# Editing a nanobody against an L7Ae-like protein

This site posed the problem of reaching a few hydrophobic side chains surrounded by polar and charged ones, across a helix, a loop and the neighboring strands. The target was the 50S ribosomal protein L7Ae-like protein from Bacillota, and the binder a 119-residue nanobody. All structures and outcomes here were computed, and remain unverified predictions.

Target sequence: MALERLRKASKKVAGQKQALRAIKNGEAKVVLIARDAERHVIEPVVKEGSERQVEVIEVDNMVSLGKACGIKVKAAVAAILEE

Starting nanobody: QVKLQESGGGLVQPGESLTLSCAVSVRNFNKWTLGWYRQAPGKQREMVASISGDGSSNYLDSVKGRFTVSRDNTKNTVKLQMNSLKPEDTAIYYCNALLSILGLSFDYWGQGTQVTVSS

The predicted pose of the binder on its target:
């Protein structure tokens, strides 16, 4: 499951800017987006991920996504770099 | 990069058939709605047929019963079977791939393939 993959990943980032950088640099294997995130935050990530052939997966909410990243705040976007 | 590659266009006589094919380079192909559009000289581009990820299809009224859209999710292809072709079907036919996710829409177009039905 996507959140479990993120939880167990050896290298990951949280946040739109960090995820976008990872996608553009060819480092992102998977990008996760939260269904309750604001669309203007999600839009460039989905566009760039699709254009770069990076898998884009929806997860239920920002709270769960942040928790899977091991951070104390919500996250709209995360990326897995190494599993 | 998302790439769409059409094939199968050509010159035919009225009443003949053609099959158009489009290879679509996307991840998670089953989440995309695929479509065929056409544009004749001096006219606006119009939707001819579409097929959603769940297989639901829609057609332009003037092609219903003659054209059939289908998709192969294992080969990432969409096809348009065009039967009983008429001169008014003459146009450049374009493949389109649409991703709708969380209220956002992203679509991509092929270069087009010419279909000419002699008059």
């Amino acid at each position: 499951m996507a959140l479990e993959r993120l939880r167990k990943a050896s290298k990951k980032v949280a946040g739109q800017k960090q995820a976008l950088r990872a996608i553009k640099n060819g480092e992102a294997k998977v990008v996760l987006i939260a269904r309750d995130a604001e669309r203007h935050v999600i839009e460039p990530v989905v566009k760039e991920g699709s254009e770069r052939q990076v898998e884009v997966i929806e997860v239920d909410n920002m709270v769960s996504l942040g928790k899977a990243c091991g951070i104390k705040v919500k996250a709209a976007v995360a990326a897995i770099l190494e599993e | 990069q998302v790439k769409l590659q059409e094939s199968g266009g050509g010159l035919v006589q009225p009443g003949e058939s053609l099959t158009l094919s489009c290879a679509v380079s996307v991840r998670n192909f089953n989440k995309w709605t695929l479509g065929w559009y056409r544009q004749a000289p001096g006219k606006q581009r119009e939707m001819v047929a579409s097929i959603s990820g769940d297989g639901s299809s829609n057609y332009l009224d003037s092609v219903k019963g003659r054209f059939t859209v289908s998709r192969d999710n294992t080969k990432n292809t969409v096809k348009l079977q065009m039967n009983s072709l008429k001169p008014e079907d003459t146009a450049i036919y374009y493949c389109n791939a649409l991703l709708s996710i969380l209220g956002l829409s992203f679509d991509y177009w092929g270069q087009g393939t010419q279909v000419t039905v002699s008059s």

Numbering runs sequentially along each chain, without an antibody scheme. At the start, the binder's CDR3 residues Ile101, Leu102, Leu104, Phe106 and Tyr108 lay along the target's helix from Arg39 to Glu51 and the adjacent strands. The binder's Gln1, Ser25 and Arg27 hydrogen-bonded to target Gln53. This design was the first lead.

## Round 1: V26L

Binder Val26, in CDR1, had no steady target contact. The model suggested that V26L loosened binding relative to the current lead, and it was dropped. Leucine only grazed target Gln53, apparently gaining little from its extra length.

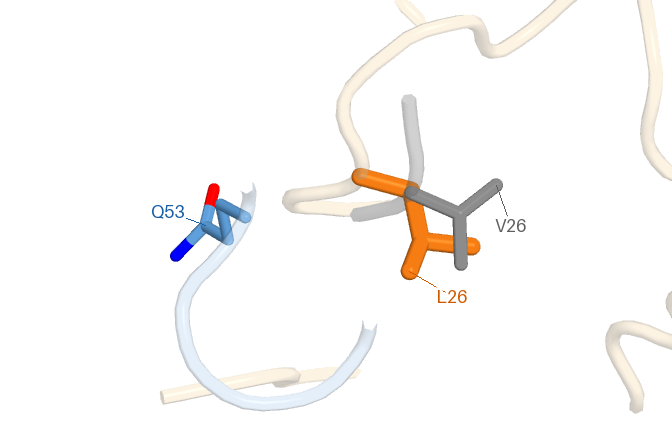
V26L beside target Gln53, with the old side chain gray, the new one orange and target residues blue. The close-ups each come from a single predicted structure, whose polar contacts are dashed; the text goes by what most predictions agree on, which may be fewer bonds.

## Round 2: K31R

Binder Lys31, also in CDR1, brushed target Val56. Judged against the current lead, K31R conferred essentially no change in predicted binding and was not kept. Arginine formed a salt bridge with target Glu58, but water may have competed well for both charges.

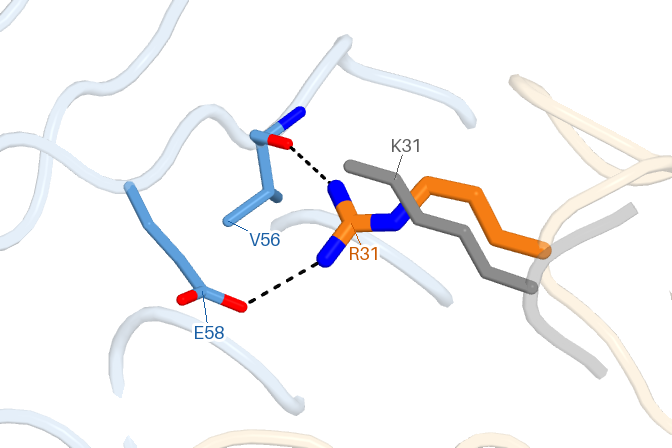
K31R with target Val56 and Glu58.

## Round 3: R27A

Binder Arg27, in CDR1, lay against target Gln53 and hydrogen-bonded to its backbone. R27A made the binder more potent in the model and became the current lead.

Alanine nestled against target Ser50, Gln53 and Val54, forming a backbone-to-backbone hydrogen bond with Ser50. Binder Asn28 gained a hydrogen bond to the backbone of target Val56, while binder Val2 packed against target Glu51 and binder Tyr108 hydrogen-bonded to it. Binder Gln1 lost its bond to Gln53. The small side chain probably let CDR1 draw closer.

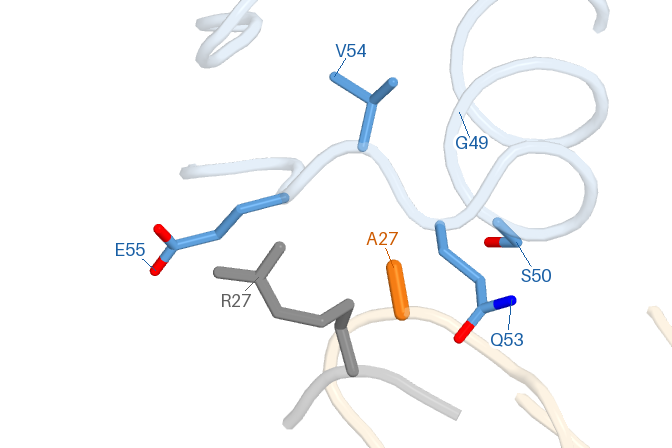
R27A with target Ser50, Gln53 and Val54.

## Round 4: L102P

Binder Leu102, in CDR3, now rested on target Arg35, Ile42 and Glu58. Under L102P, predicted affinity fell sharply, and the edit was discarded. No reliable binding arrangement emerged. Proline may have distorted the loop while removing hydrophobic reach.

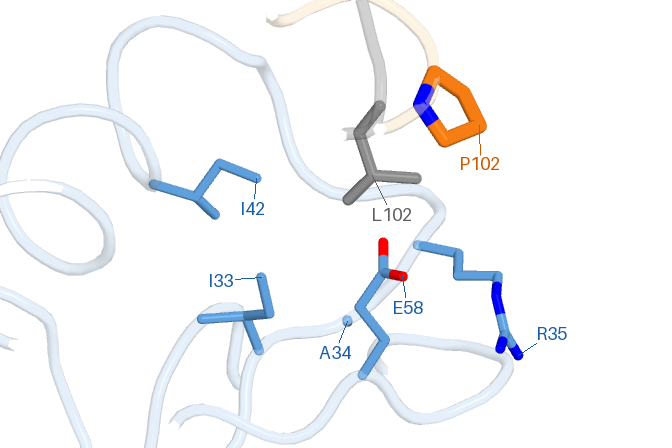
L102P with target Ile33, Arg35, Ile42 and Glu58.

## Round 5: K31Y

Binder Lys31 still made only glancing contact with target Val56. K31Y was a large predicted setback and was rejected. Tyrosine merely skimmed the same residue. Binder Leu102 gained contact with target Ile33, but binder Ala27 lost its backbone bond to target Ser50, suggesting that the ring unsettled CDR1.

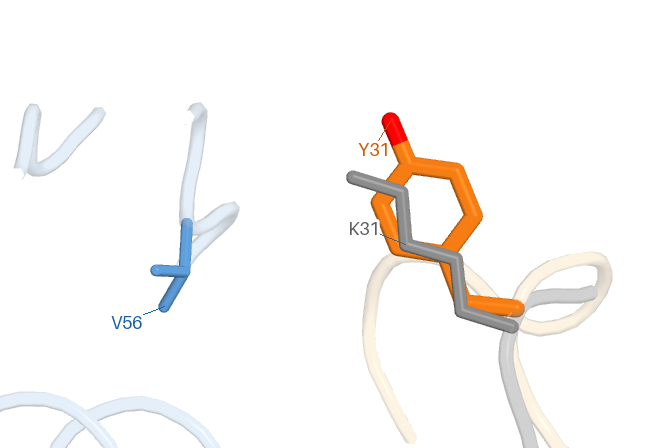
K31Y with target Val56.

## Round 6: F106H

Binder Phe106, in CDR3, covered target Glu43, Val46 and Lys47. F106H greatly lowered computed affinity, so phenylalanine stayed. The model could not place this binder with confidence. A smaller, more polar ring likely suited the valine and the aliphatic stems of its charged neighbors poorly.

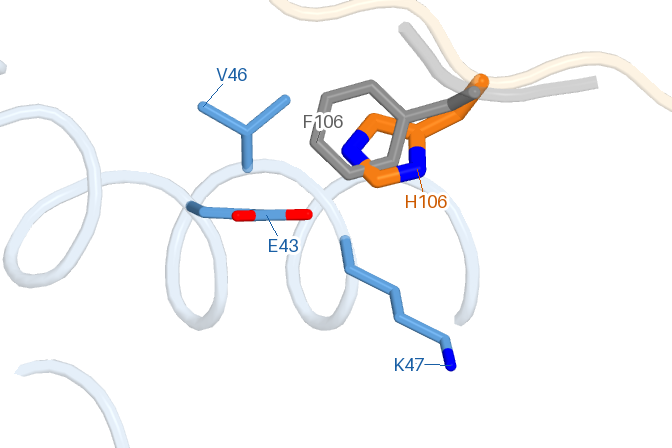
F106H with target Glu43, Val46 and Lys47.

## Round 7: L102H

The next edit replaced binder Leu102, which contacted target Arg35, Ile42 and Glu58. The model suggested that L102H loosened binding severely, and the current lead stood. The docking was too uncertain to assign contacts, though histidine may have been too polar for this patch.

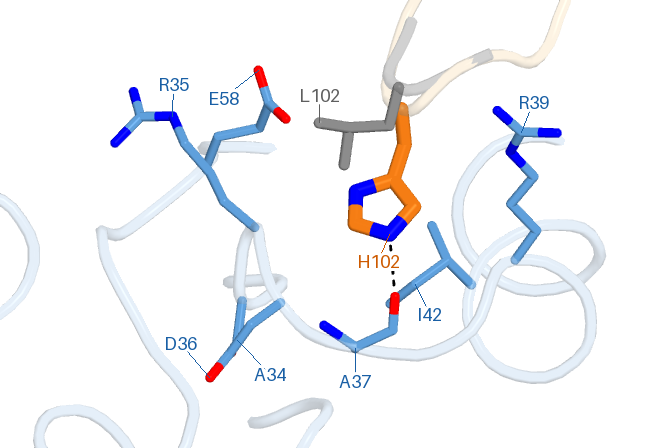
L102H with target Arg35, Arg39, Ile42 and Glu58.

## Round 8: A27Y

Binder Ala27 sat against target Ser50, Gln53 and Val54, backbone-bonded to Ser50. Against the current lead, A27Y conferred much weaker predicted binding and was set aside.

Tyrosine lay on target Gln53, Val54 and Glu55, without the Ser50 bond. Binder Val2 and Tyr108 lost their packing and hydrogen bond, respectively, with target Glu51, although CDR3 gained contacts with target Ile33 and Val46. Like arginine, tyrosine seemed too bulky for a close approach.

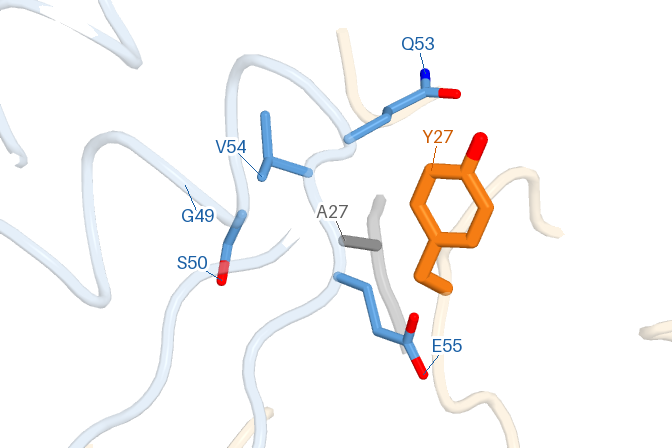
A27Y with target Ser50, Gln53, Val54 and Glu55.

## Round 9: L102W

Binder Leu102 remained against target Arg35, Ile42 and Glu58. L102W rendered the binder more potent by prediction and joined R27A in the current lead.

Tryptophan spread over target Ile33, Val46, Val56 and Glu58, and binder Leu104 also reached Val46. Binder Ile101 lost contact with target Glu58, and binder Phe106 with target Glu43. The broad indole probably covered hydrophobic surface that leucine only partly used and that proline and histidine could not span.

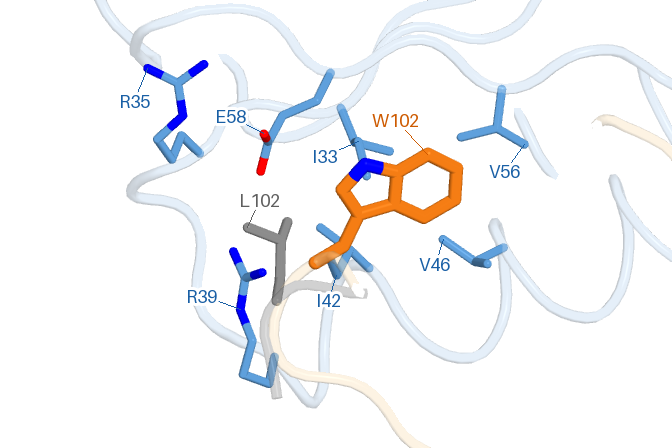
L102W with target Ile33, Ile42, Val46, Val56 and Glu58.

## Round 10: K31R

With Trp102 in place, binder Lys31 had no consistent target contact. Under K31R, computed affinity went down, and lysine was retained. Arginine also stayed clear of the target, without the salt bridge seen in round 2. The contacts did not explain the decline.

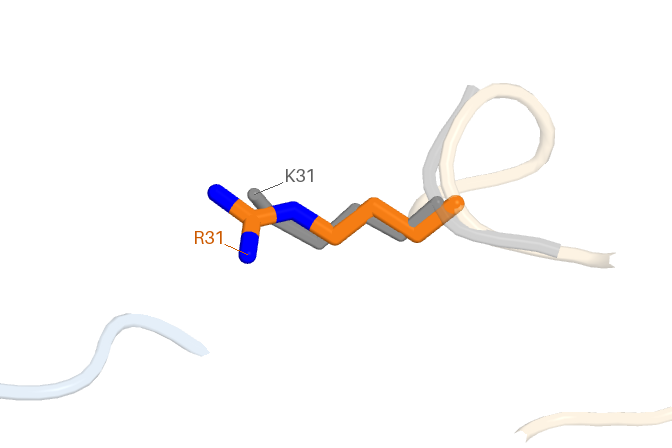
K31R, with no target residue near enough to draw.

## Round 11: D107P

Binder Asp107, in CDR3, made no lasting contact with the target. D107P was likely a major setback and was not adopted. No trustworthy complex was predicted. Proline restricts the backbone and lacks an amide hydrogen, so it may have misaligned the binder's flanking Phe106 and Tyr108.

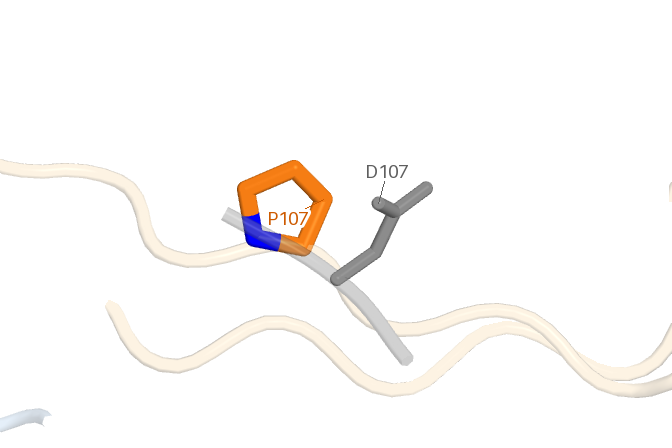
D107P, with no target residue within drawing range.

## Round 12: Y108W

Binder Tyr108 both packed against and hydrogen-bonded to target Glu51. Y108W lowered predicted affinity steeply and was abandoned. The binder's placement became uncertain. Tryptophan lacks the hydroxyl, and its wider ring may have fitted this end of the helix badly.

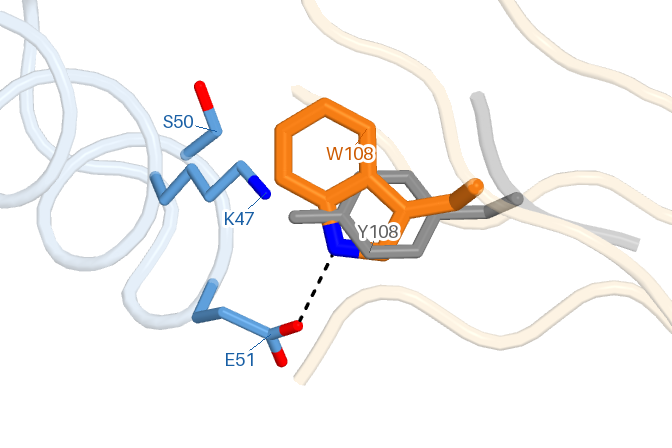
Y108W with target Lys47, Ser50 and Glu51.

## Round 13: L99W

Binder Leu99, in CDR3, lightly touched target Val46 and Ser50. The model suggested that L99W left binding about unchanged, and it was not carried forward.

Trp99 packed on target Val46 and Val56, but binder Trp102 lost both contacts and binder Leu104 lost Val46. Binder Asn28 reached Val56, while binder Ile101 packed against target Glu58 and binder Lys31 formed a salt bridge with it. The tryptophans apparently competed for one patch, offsetting these gains.

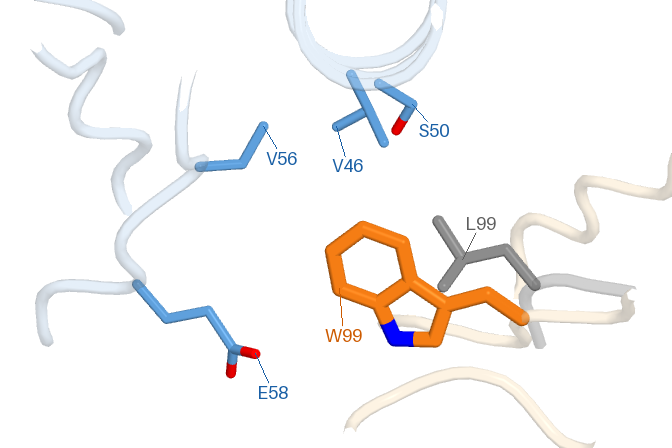
L99W with target Val46, Ser50, Val56 and Glu58.

## Round 14: G103N

Binder Gly103, in CDR3, grazed target Arg39. Compared with the current lead, G103N conferred greatly diminished binding in the model and was dropped. No dependable docking resulted. The turn between binder Trp102 and Leu104 may have needed glycine's flexibility or small size.

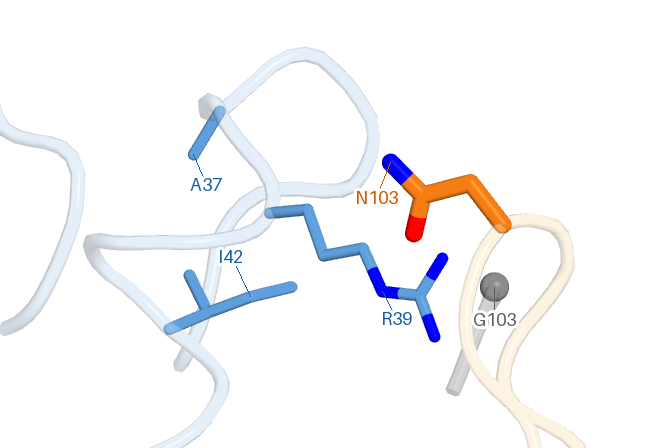
G103N with target Ala37, Arg39 and Ile42.

## Round 15: V26L

Binder Val26 now brushed target Ser50 and Gln53. V26L made the binder more potent in the prediction and entered the current lead. Leucine packed on Ser50, and binder Lys3 replaced Val2 against target Glu51. Unlike in round 1, CDR1 probably sat close enough for the longer side chain to help.

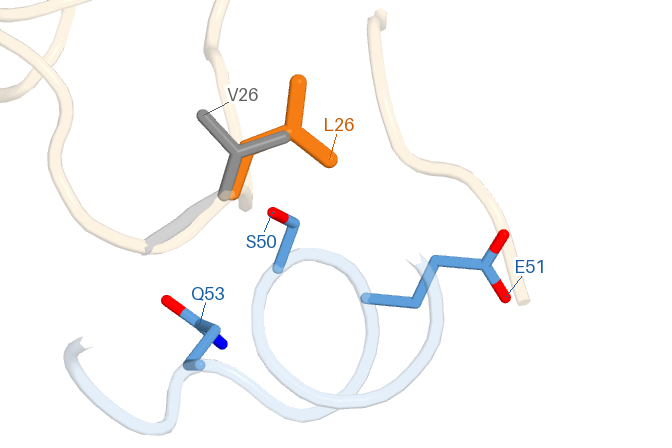
V26L with target Ser50, Glu51 and Gln53.

## Round 16: A27R

Binder Ala27 retained its Ser50 backbone bond and its packing on target Ser50, Gln53 and Val54. Under A27R, predicted affinity dropped heavily, and alanine stayed.

The binder shifted, leaving arginine against Gln53 alone. Binder Lys3, Leu26 and Asn28 lost their packing on target Glu51, Ser50 and Glu55, respectively, though binder Phe106 regained target Glu43. Bulk again appeared to push CDR1 away.

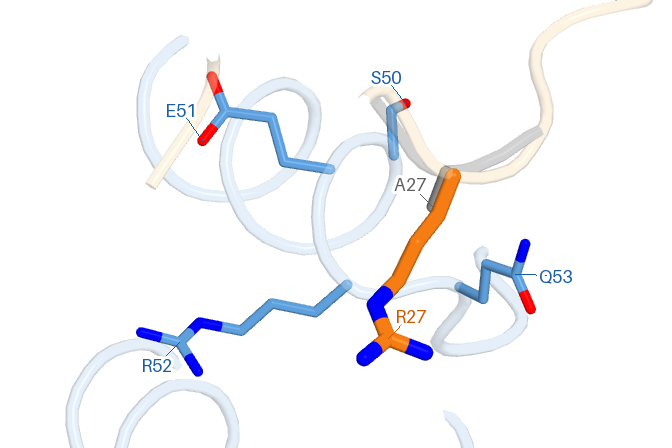
A27R with target Ser50, Glu51, Arg52 and Gln53, with the old binder superimposed on the new pose.

## The resulting design and its interface

The best design carried V26L/R27A/L102W. It was predicted to bind far better than the start, with a confidently modeled interface.

Final sequence: QVKLQESGGGLVQPGESLTLSCAVSLANFNKWTLGWYRQAPGKQREMVASISGDGSSNYLDSVKGRFTVSRDNTKNTVKLQMNSLKPEDTAIYYCNALLSIWGLSFDYWGQGTQVTVSS

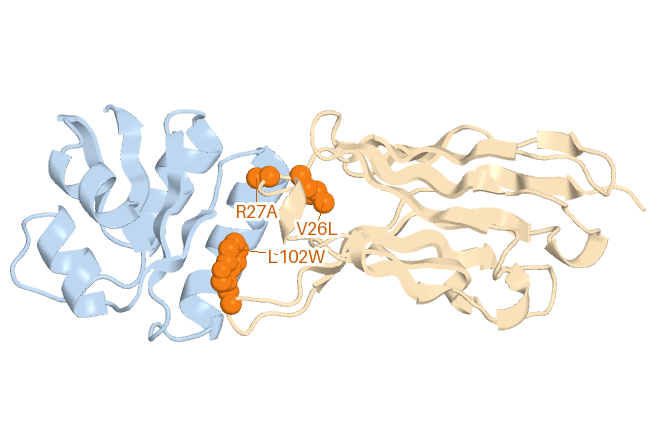
The final complex, with the target pale blue, the binder pale orange and the changed side chains as orange spheres.

The predictions favored one large aromatic, binder Trp102, over target Ile33, Val46, Val56 and Glu58, with its backbone bonded to target Arg39. Along the target helix they favored hydrophobic Leu104 and Phe106, and Tyr108 as a hydrogen-bond partner for target Glu51.

In CDR1, they favored a small residue at binder position 27, allowing hydrogen bonds to the backbones of target Ser50 and, through Asn28, Val56. Binder Leu26 and Trp32 also packed on Ser50, although leucine helped only after the other two edits were in place.

The model argued against bulk at binder position 27, histidine at 102 or 106, proline at 102 or 107, asparagine at 103 and tryptophan at 108. Replacing Lys31 with arginine or tyrosine, or adding a second tryptophan at 99, brought no predicted gain.